Q: What chemical problem does this site pose for a binder?

A: The target, a DUF2190 family protein from Sporomusaceae, presents hydrophobic and aromatic side chains on strands and loops, with acidic groups close by. A binder has to cover the greasy part without burying those carboxylates unpartnered. The structures and binding outcomes here all come from prediction, not experiment.

Q: The target sequence is: MAKEFTFMQDDRSIDYTATADIVVGQVIPLGKICGIALTNIANGATGAVLLEGIGTCPSATGVNWGIGDELFWDDTANKITNVSTSNTHIGYAMNVKATADTTATVLLNY

The starting nanobody is: DVQLQASGGGSVQAGGSLRLSCVASQNVENFEVIGWYRQVPGSQRERVALIILDKPIYAGSVEGRFTISRDNAKNSIYLQMNNLKPEDSAVYYCRAYYERSYWGQGTQVTVSS

Modelled complex:
């Protein structure tokens, strides 16, 4: 009998142990990338954090970008920006974002 | 469930060209994102090229030399690689997003000097 080695299912999430109370949908900087909380996670508890998908986030006003531009999470303002300095990679733009838009659609961590 | 089959790798001398192909088990025009990644042993898999809603983007190291494309009639994704360099040697993986990511099994590219 040949052994069939099947990769584990795509791991779209990881287990994350919170260091503060986290609410579902919160963007969590994980160092070089971000994750999205899939549930509320109490301080000290472990919950699922999503690592891939397409979704909508608050965005900075006063900046614009095009489809495919690299996007970053500003954890101070809690908004997506196109400025990399001091911000964490979150993914790529799925829409053209006008300067007045307050939300944007992102391809997470691609 | 989506299956991706990568092919077209091989050995080539520096300066040469290869075209990688990736055949999908479903209609490729449903994929919001398609792409090619590569990995050398001991390194993280790195993005080479993506198409996001018909917009191609490239890693700086391959821009101007590689072209990503798709052919909806053949349910195929391609990577045309020109002016190949030894540092392009890697296993190349196609990737597609349709509700989640799917990966091809990889095809080896070896570029000798």
């Amino acid at each position: 009998m040949a052994k069939e080695f099947t990769f584990m299912q795509d791991d779209r999430s990881i287990d994350y142990t919170a260091t503060a109370d986290i609410v579902v949908g919160q963007v969590i900087p994980l160092g070089k990338i971000c994750g999205i909380a899939l549930t509320n996670i109490a301080n000290g508890a472990t919950g699922a954090v999503l690592l891939e998908g397409i979704g909508t986030c608050p965005s900075a006003t006063g900046v614009n970008w095009g489809i495919g531009d690299e996007l970053f999470w500003d954890d101070t303002a809690n908004k997506i920006t196109n400025v990399s300095t001091s911000n964490t990679h979150i993914g790529y733009a799925m829409n053209v974002k006008a300067t007045a838009d307050t939300t944007a659609t992102v391809l997470l961590n691609y | 469930d989506v299956q991706l089959q990568a092919s077209g790798g091989g050995s080539v001398q520096a300066g040469g060209s290869l075209r990688l192909s990736c055949v999908a088990s479903q209609n490729v025009e449903n994929f919001e994102v398609i792409g090619w990644y590569r990995q050398v042993p001991g390194s993280q898999r790195e993005r080479v090229a993506l198409i996001i809603l018909d917009k191609p983007i490239y890693a700086g190291s391959v821009e101007g030399r590689f072209t990503i494309s798709r052919d909806n009639a053949k349910n195929s994704i391609y990577l045309q690689m020109n002016n190949l360099k030894p540092e392009d040697s890697a296993v190349y993986y196609c990737r597609a997003y349709y509700e989640r990511s799917y990966w091809g099994q990889g095809t080896q590219v070896t570029v000798s000097s």

How do they meet?

A: Both chains are numbered sequentially, with no antibody scheme. The binder's CDR1 and CDR2 cover target I54, I67, G68, Y92, M94 and L107. Its framework reaches target Y92 and the terminal Y110, while CDR3 lies against target R12, E52, G53, I54 and Y110. Each round makes swaps in the parent sequence, meaning the best binder so far.

Q: Round 1 makes L53G and I57L in CDR2. What happens?

A: The pair is predicted to be neutral, so the parent stays. Glycine gives up the contact with target M94, while L57 covers target G68 and Y92 as isoleucine did. Binder K55 gains a salt bridge to target D69 and R47 a hydrogen bond to the target's Y110 backbone, perhaps offsetting lost packing around that tyrosine.

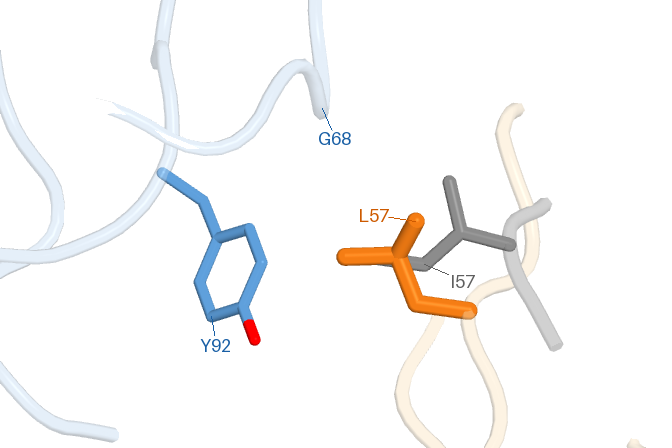
I57L beside target G68 and Y92, with the old side chain gray, the new one orange and target residues blue. Here and below, any dashes link polar atoms that lie close in one sampled model; the discussion ignores those that don't recur across predictions.

Q: What about R95Q with S101N, in CDR3?

A: This is predicted to be deleterious. In the parent, R95 forms a salt bridge with target E52 and both touches and hydrogen-bonds to target Y110, while S101 hydrogen-bonds to the same glutamate. The variant cannot be placed reliably, so what the amides do is unknown.

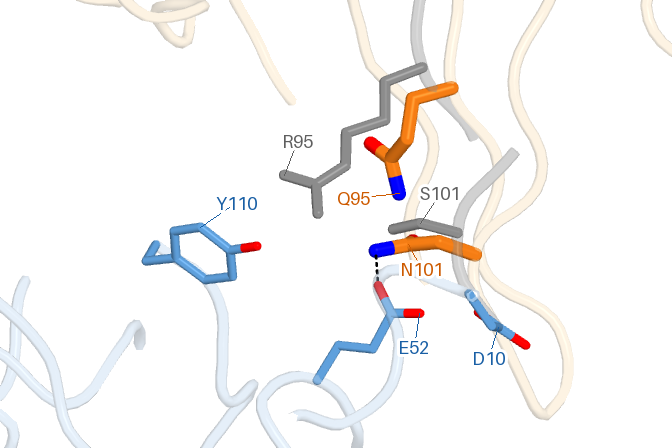
R95Q and S101N with target D10, E52 and Y110.

Q: Round 3 pairs V33Y in CDR1 with R100E in CDR3.

A: The prediction is strongly deleterious. Glutamate removes a like-charge pairing with target R12, which looks helpful on paper. But V33 nestles against target M94, L107 and Y110, where tyrosine may be too large. With no trustworthy model of the complex, that remains a guess.

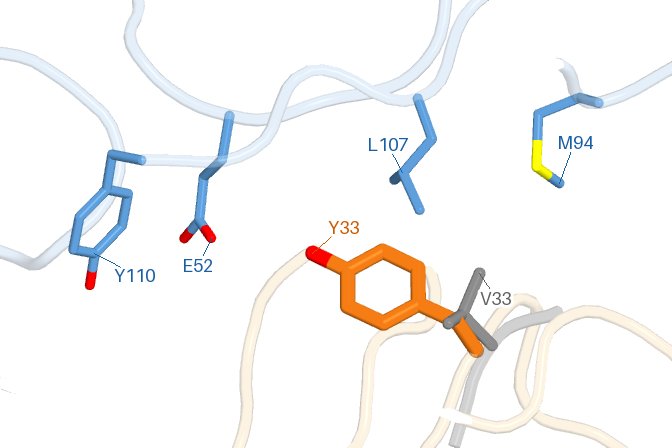
V33Y with target E52, M94, L107 and Y110.

Q: How do R95Y and S101K fare?

A: They are predicted to be highly deleterious. Both of the parent's partners for target E52 are replaced, and no dependable binding arrangement emerges. Simply offering a positive charge from another position does not appear to be enough.

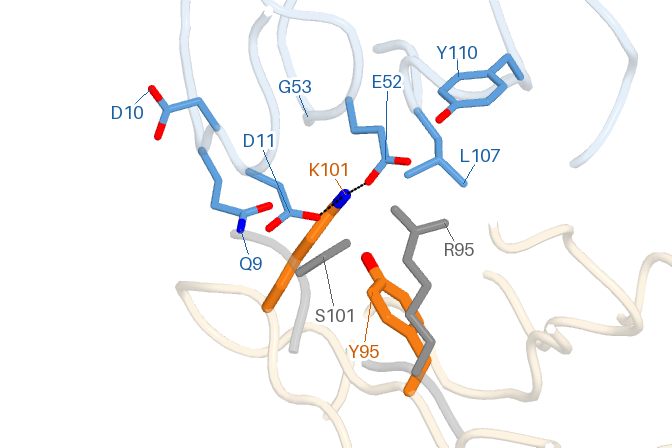
R95Y and S101K with target residues including D11, E52 and Y110.

Q: And R95G with R100W?

A: That combination is predicted to be deleterious. Glycine loses the salt bridge to target E52 and only grazes target Y110, and binder S101 loses its backbone hydrogen bond to that glutamate. W100, in place of the arginine beside target R12, makes a backbone hydrogen bond to target Q9, and binder A96 makes one to target Y110. These gains apparently fall short.

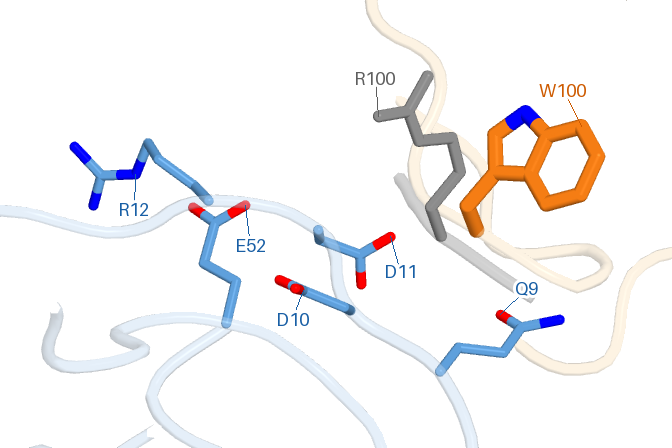
R100W with target Q9, D10, D11, R12 and E52.

Q: Round 6 tries V33A and I57F.

A: A deleterious effect is predicted. Alanine offers less surface to target M94, L107 and Y110, while phenylalanine adds bulk where isoleucine rests on target G68 and Y92. The variant's placement is uncertain, and either swap could be responsible.

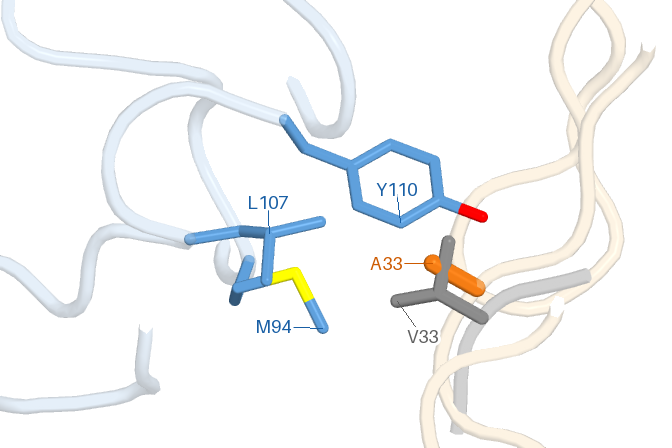
V33A with target M94, L107 and Y110.

Q: What do V33L and I52L do?

A: They are predicted to be strongly deleterious, and the model settles on no clear complex. The parent's V33 and I52 both touch target M94, with I52 also reaching target I67 and Y92. Leucine keeps the hydrophobicity but branches farther from the backbone, so shape may matter here.

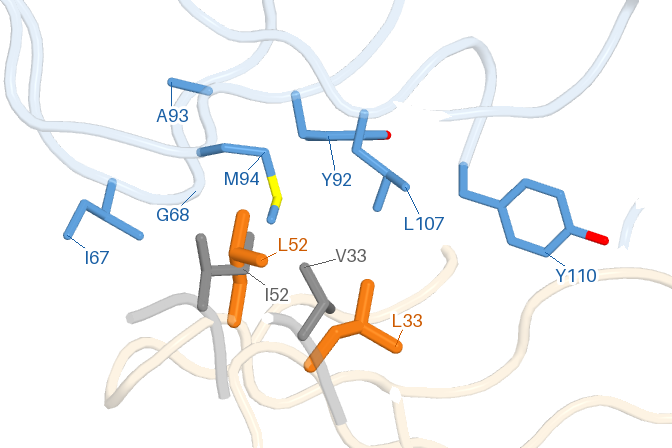
V33L and I52L with target residues including I67, Y92, M94 and L107.

Q: Next come K55M and I57H, both in CDR2.

A: These too are predicted to be very deleterious. K55 lies against target I67, and I57 against target G68 and Y92. The swaps remove a charge and put a polar ring on a nonpolar contact, but without a reliable structure their effects cannot be separated.

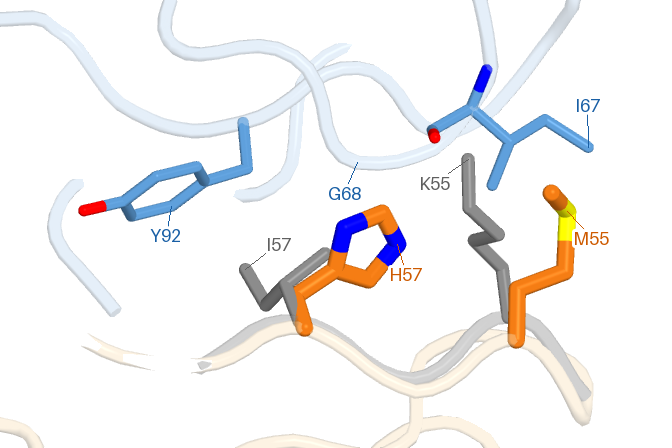
K55M and I57H with target I67, G68 and Y92.

Q: What of S101R and Y102W in CDR3?

A: The predicted effect is deleterious. R101 trades serine's hydrogen bonds to target E52 for a salt bridge with target D11, and binder Y97 loses touch with target G53. Neither aromatic at 102 contacts the target steadily. A new salt bridge does not guarantee a better design.

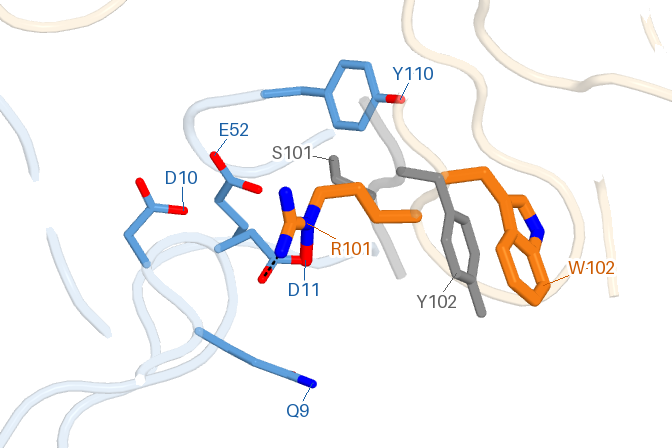
S101R and Y102W with target Q9, D10, D11, E52 and Y110.

Q: Round 10 combines I52W with A96V in CDR3.

A: It is predicted to be severely deleterious, with no convincing docking. The parent's A96 only brushes target Y110, whereas I52 sits among target I67, Y92 and M94. Tryptophan could overfill that space, though valine might also disturb its own loop.

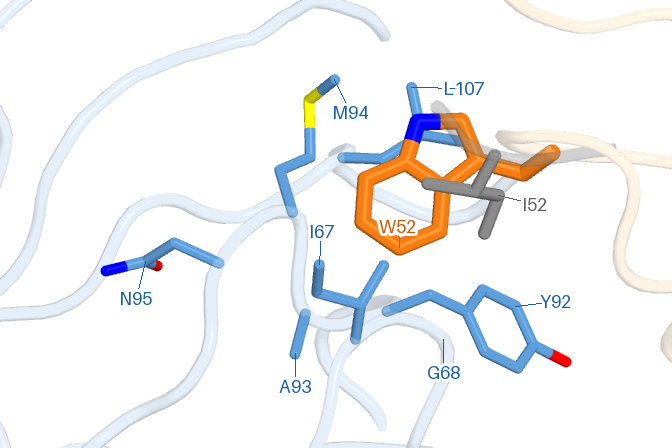
I52W with target residues including I67, Y92, M94 and L107.

Q: And I52H with S101N?

A: Again the prediction is strongly deleterious. Histidine brings polar atoms to isoleucine's hydrophobic surroundings, and asparagine replaces the serine bonded to target E52. The new contacts cannot be read with any confidence.

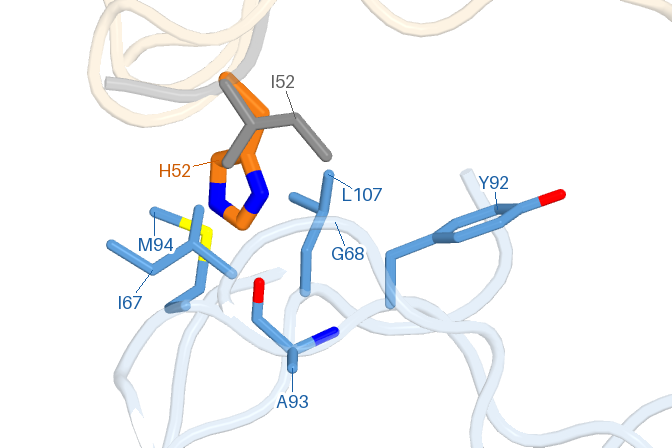
I52H, laid onto the parent's pose, with target residues including I67, Y92 and M94.

Q: How about K55L with E99W in CDR3?

A: They are predicted to be deleterious. Leucine would seem to suit target I67, which the lysine touches, and E99 only skims target R12. The old contacts do not explain the result, and the new ones are unresolved.

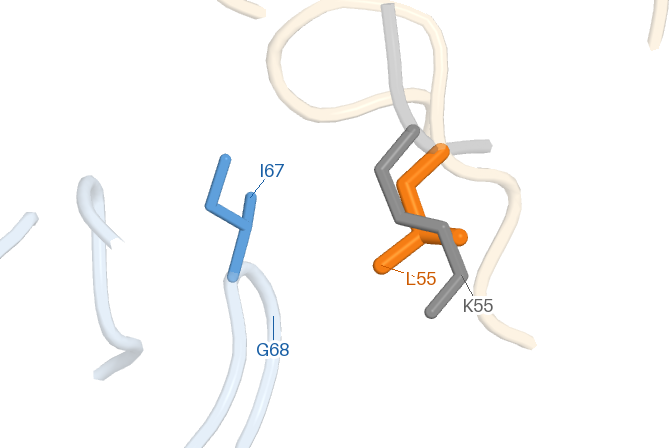
K55L with target I67 and G68.

Q: Round 13 makes L53Q and R95L.

A: The outcome is predicted to be neutral, leaving the starting design as parent. Q53 keeps leucine's contact with target M94, adds a hydrogen bond to its backbone and reaches target I67. L95 still leans on target Y110 but loses arginine's polar bonds, and the binder shifts. The salt bridge to target E52 thus seems dispensable in this setting, possibly because Q53 compensates.

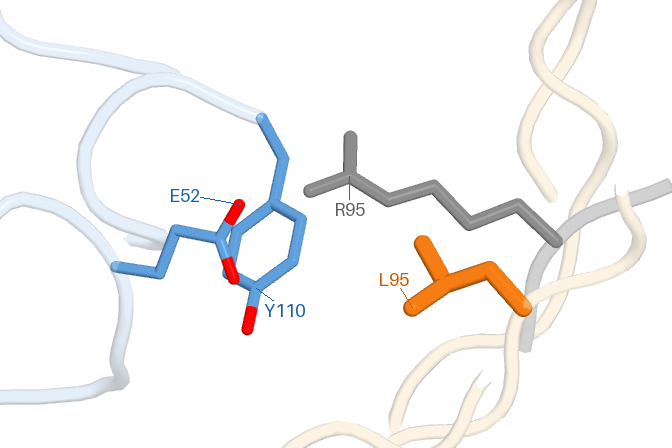
R95L with target E52 and Y110.

Q: What happens with L53K and E99M?

A: The pair is predicted to be beneficial and becomes the parent sequence. Like leucine, K53 lies along target M94, but it also hydrogen-bonds to that residue's backbone and to target N95. A greasy stem with a polar tip plausibly suits this loop. Position 99 stays peripheral, now grazing target Q9 instead of R12, though losing its negative charge could help. Binder S101 gives up its backbone bond to target E52.

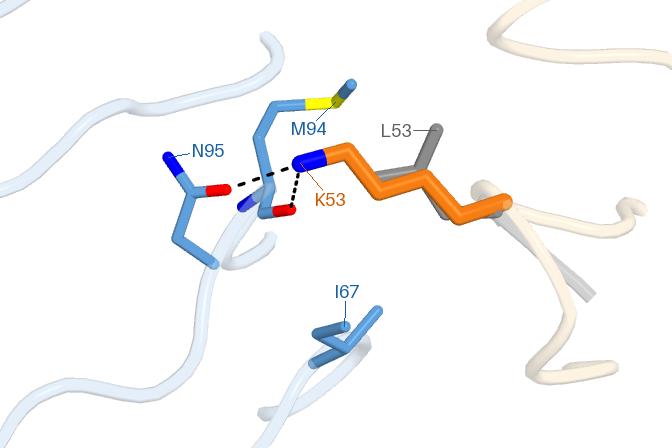
L53K with target I67, M94 and N95.

Q: On that parent, round 15 makes I34V in CDR1 and Y97L in CDR3.

A: This is predicted to be strongly beneficial, and both swaps carry forward. In the parent, Y97 touches target Q9, D11, I54 and Y110. Leucine keeps only the I54 and Y110 contacts, and binder S101 gains a hydrogen bond to target D11. The smaller side chain may leave room for CDR3 to engage that aspartate. Position 34 has no steady target contact either way, but could act indirectly.

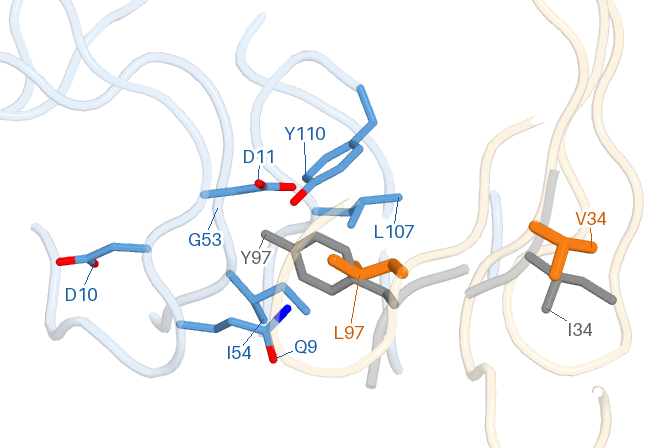
I34V and Y97L with target residues including D11, I54 and Y110.

Q: What about E32R in CDR1 with S101N?

A: A large deleterious effect is predicted. R32 hydrogen-bonds to target Q9, where glutamate merely brushed target M94. But N101 loses serine's hydrogen bonds to target D11, binder V33 leaves target M94, and binder R47 loses its bond to the target's Y110 backbone. The losses seem to outweigh the gain.

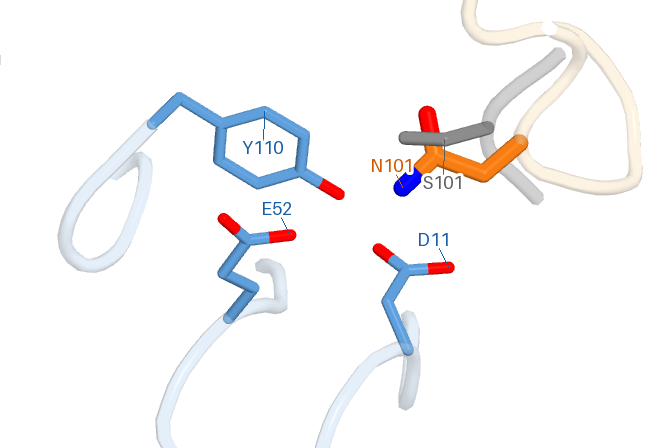
S101N with target D11, E52 and Y110.

Q: Round 17 pairs I52L with R100F.

A: They are predicted to be highly deleterious. I52 in this parent spans target I67, Y92, M94 and L107, while leucine holds only M94 and L107, suggesting a poorer fit. Position 100 stays at the margin near target Q9, yet binder S101 loses its backbone bond to target D11, so either swap may contribute.

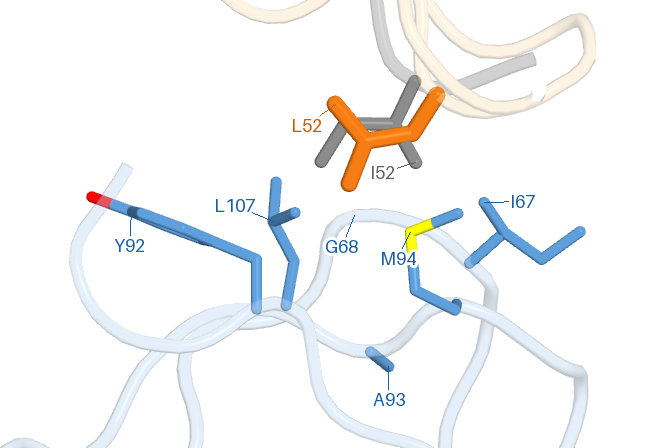
I52L with target residues including I67, Y92, M94 and L107.

Q: And K55D with L97Y?

A: The model predicts them to be strongly deleterious. D55 still touches target I67, and Y97 adds target G53 to leucine's contacts. However, binder R95 loses its salt bridge to target D11, and S101 its hydrogen bonds there. That fits tyrosine obstructing this network, although the charge reversal at 55 may also cost something.

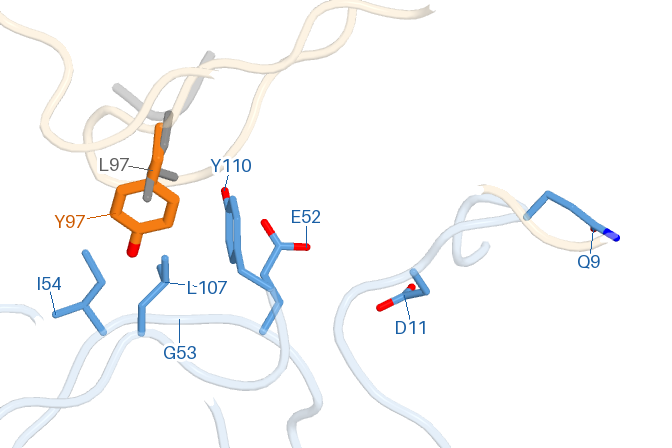
L97Y with target residues including D11, G53, I54 and Y110.

Q: What do I52V and R95S give?

A: The result is predicted to be very deleterious. Valine keeps target I67 and M94 but no longer reaches Y92 or L107. Serine hydrogen-bonds to target Y110 but forfeits arginine's salt bridges to target D11 and E52. New contacts from binder V33 and Y37 to that tyrosine apparently cannot compensate.

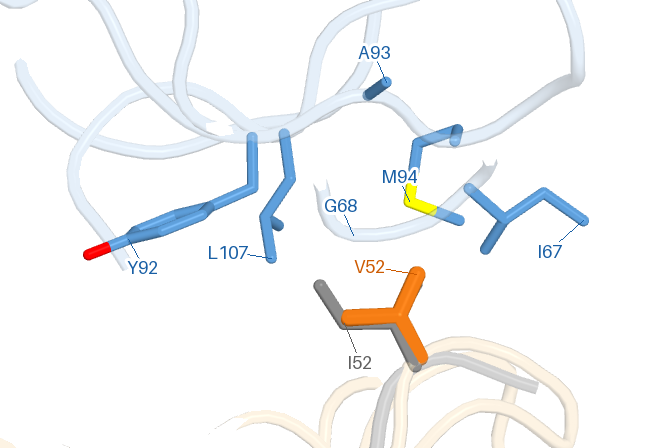
I52V with target residues including I67, Y92, M94 and L107.

Q: Which design is best overall?

A: The one from round 15, carrying I34V, L53K, Y97L and E99M. It is predicted to be far better than the start, with a confidently modelled interface.

Its sequence is: DVQLQASGGGSVQAGGSLRLSCVASQNVENFEVVGWYRQVPGSQRERVALIIKDKPIYAGSVEGRFTISRDNAKNSIYLQMNNLKPEDSAVYYCRALYMRSYWGQGTQVTVSS

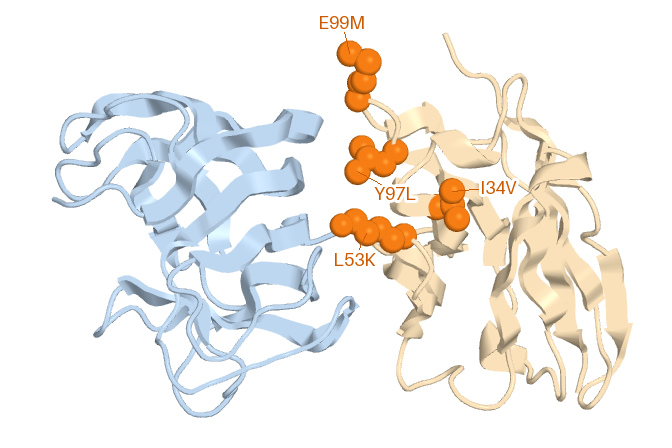
The final complex, with the target pale blue, the binder pale orange and the changed side chains as orange spheres.

Q: So what does this target want from a binder?

A: The predictions favor closely fitted aliphatic side chains on the hydrophobic patch: binder V33 against target M94 and L107, I52 among target I67, Y92, M94 and L107, and I57 over target G68 and Y92, where leucine also seems tolerated. Framework R47 and L50 support this, the arginine bonding to target Y92 and the Y110 backbone, and the leucine touching the Y110 residue.

Around that patch, they favor a long side chain with a hydrogen-bond donor at binder 53, best seen with lysine reaching target M94 and N95, and retaining K55 beside target I67. In CDR3, they favor leucine over tyrosine at 97, against target I54 and Y110, with R95 pairing with target D11 and E52 and a small S101 bonding to D11.

They argue against resizing or reshaping binder 33 and 52, enlarging 101, putting rings at 57, or cutting 95 down to glycine or serine. Since every swap comes with a partner, these are patterns across variants, and none is an isolated effect.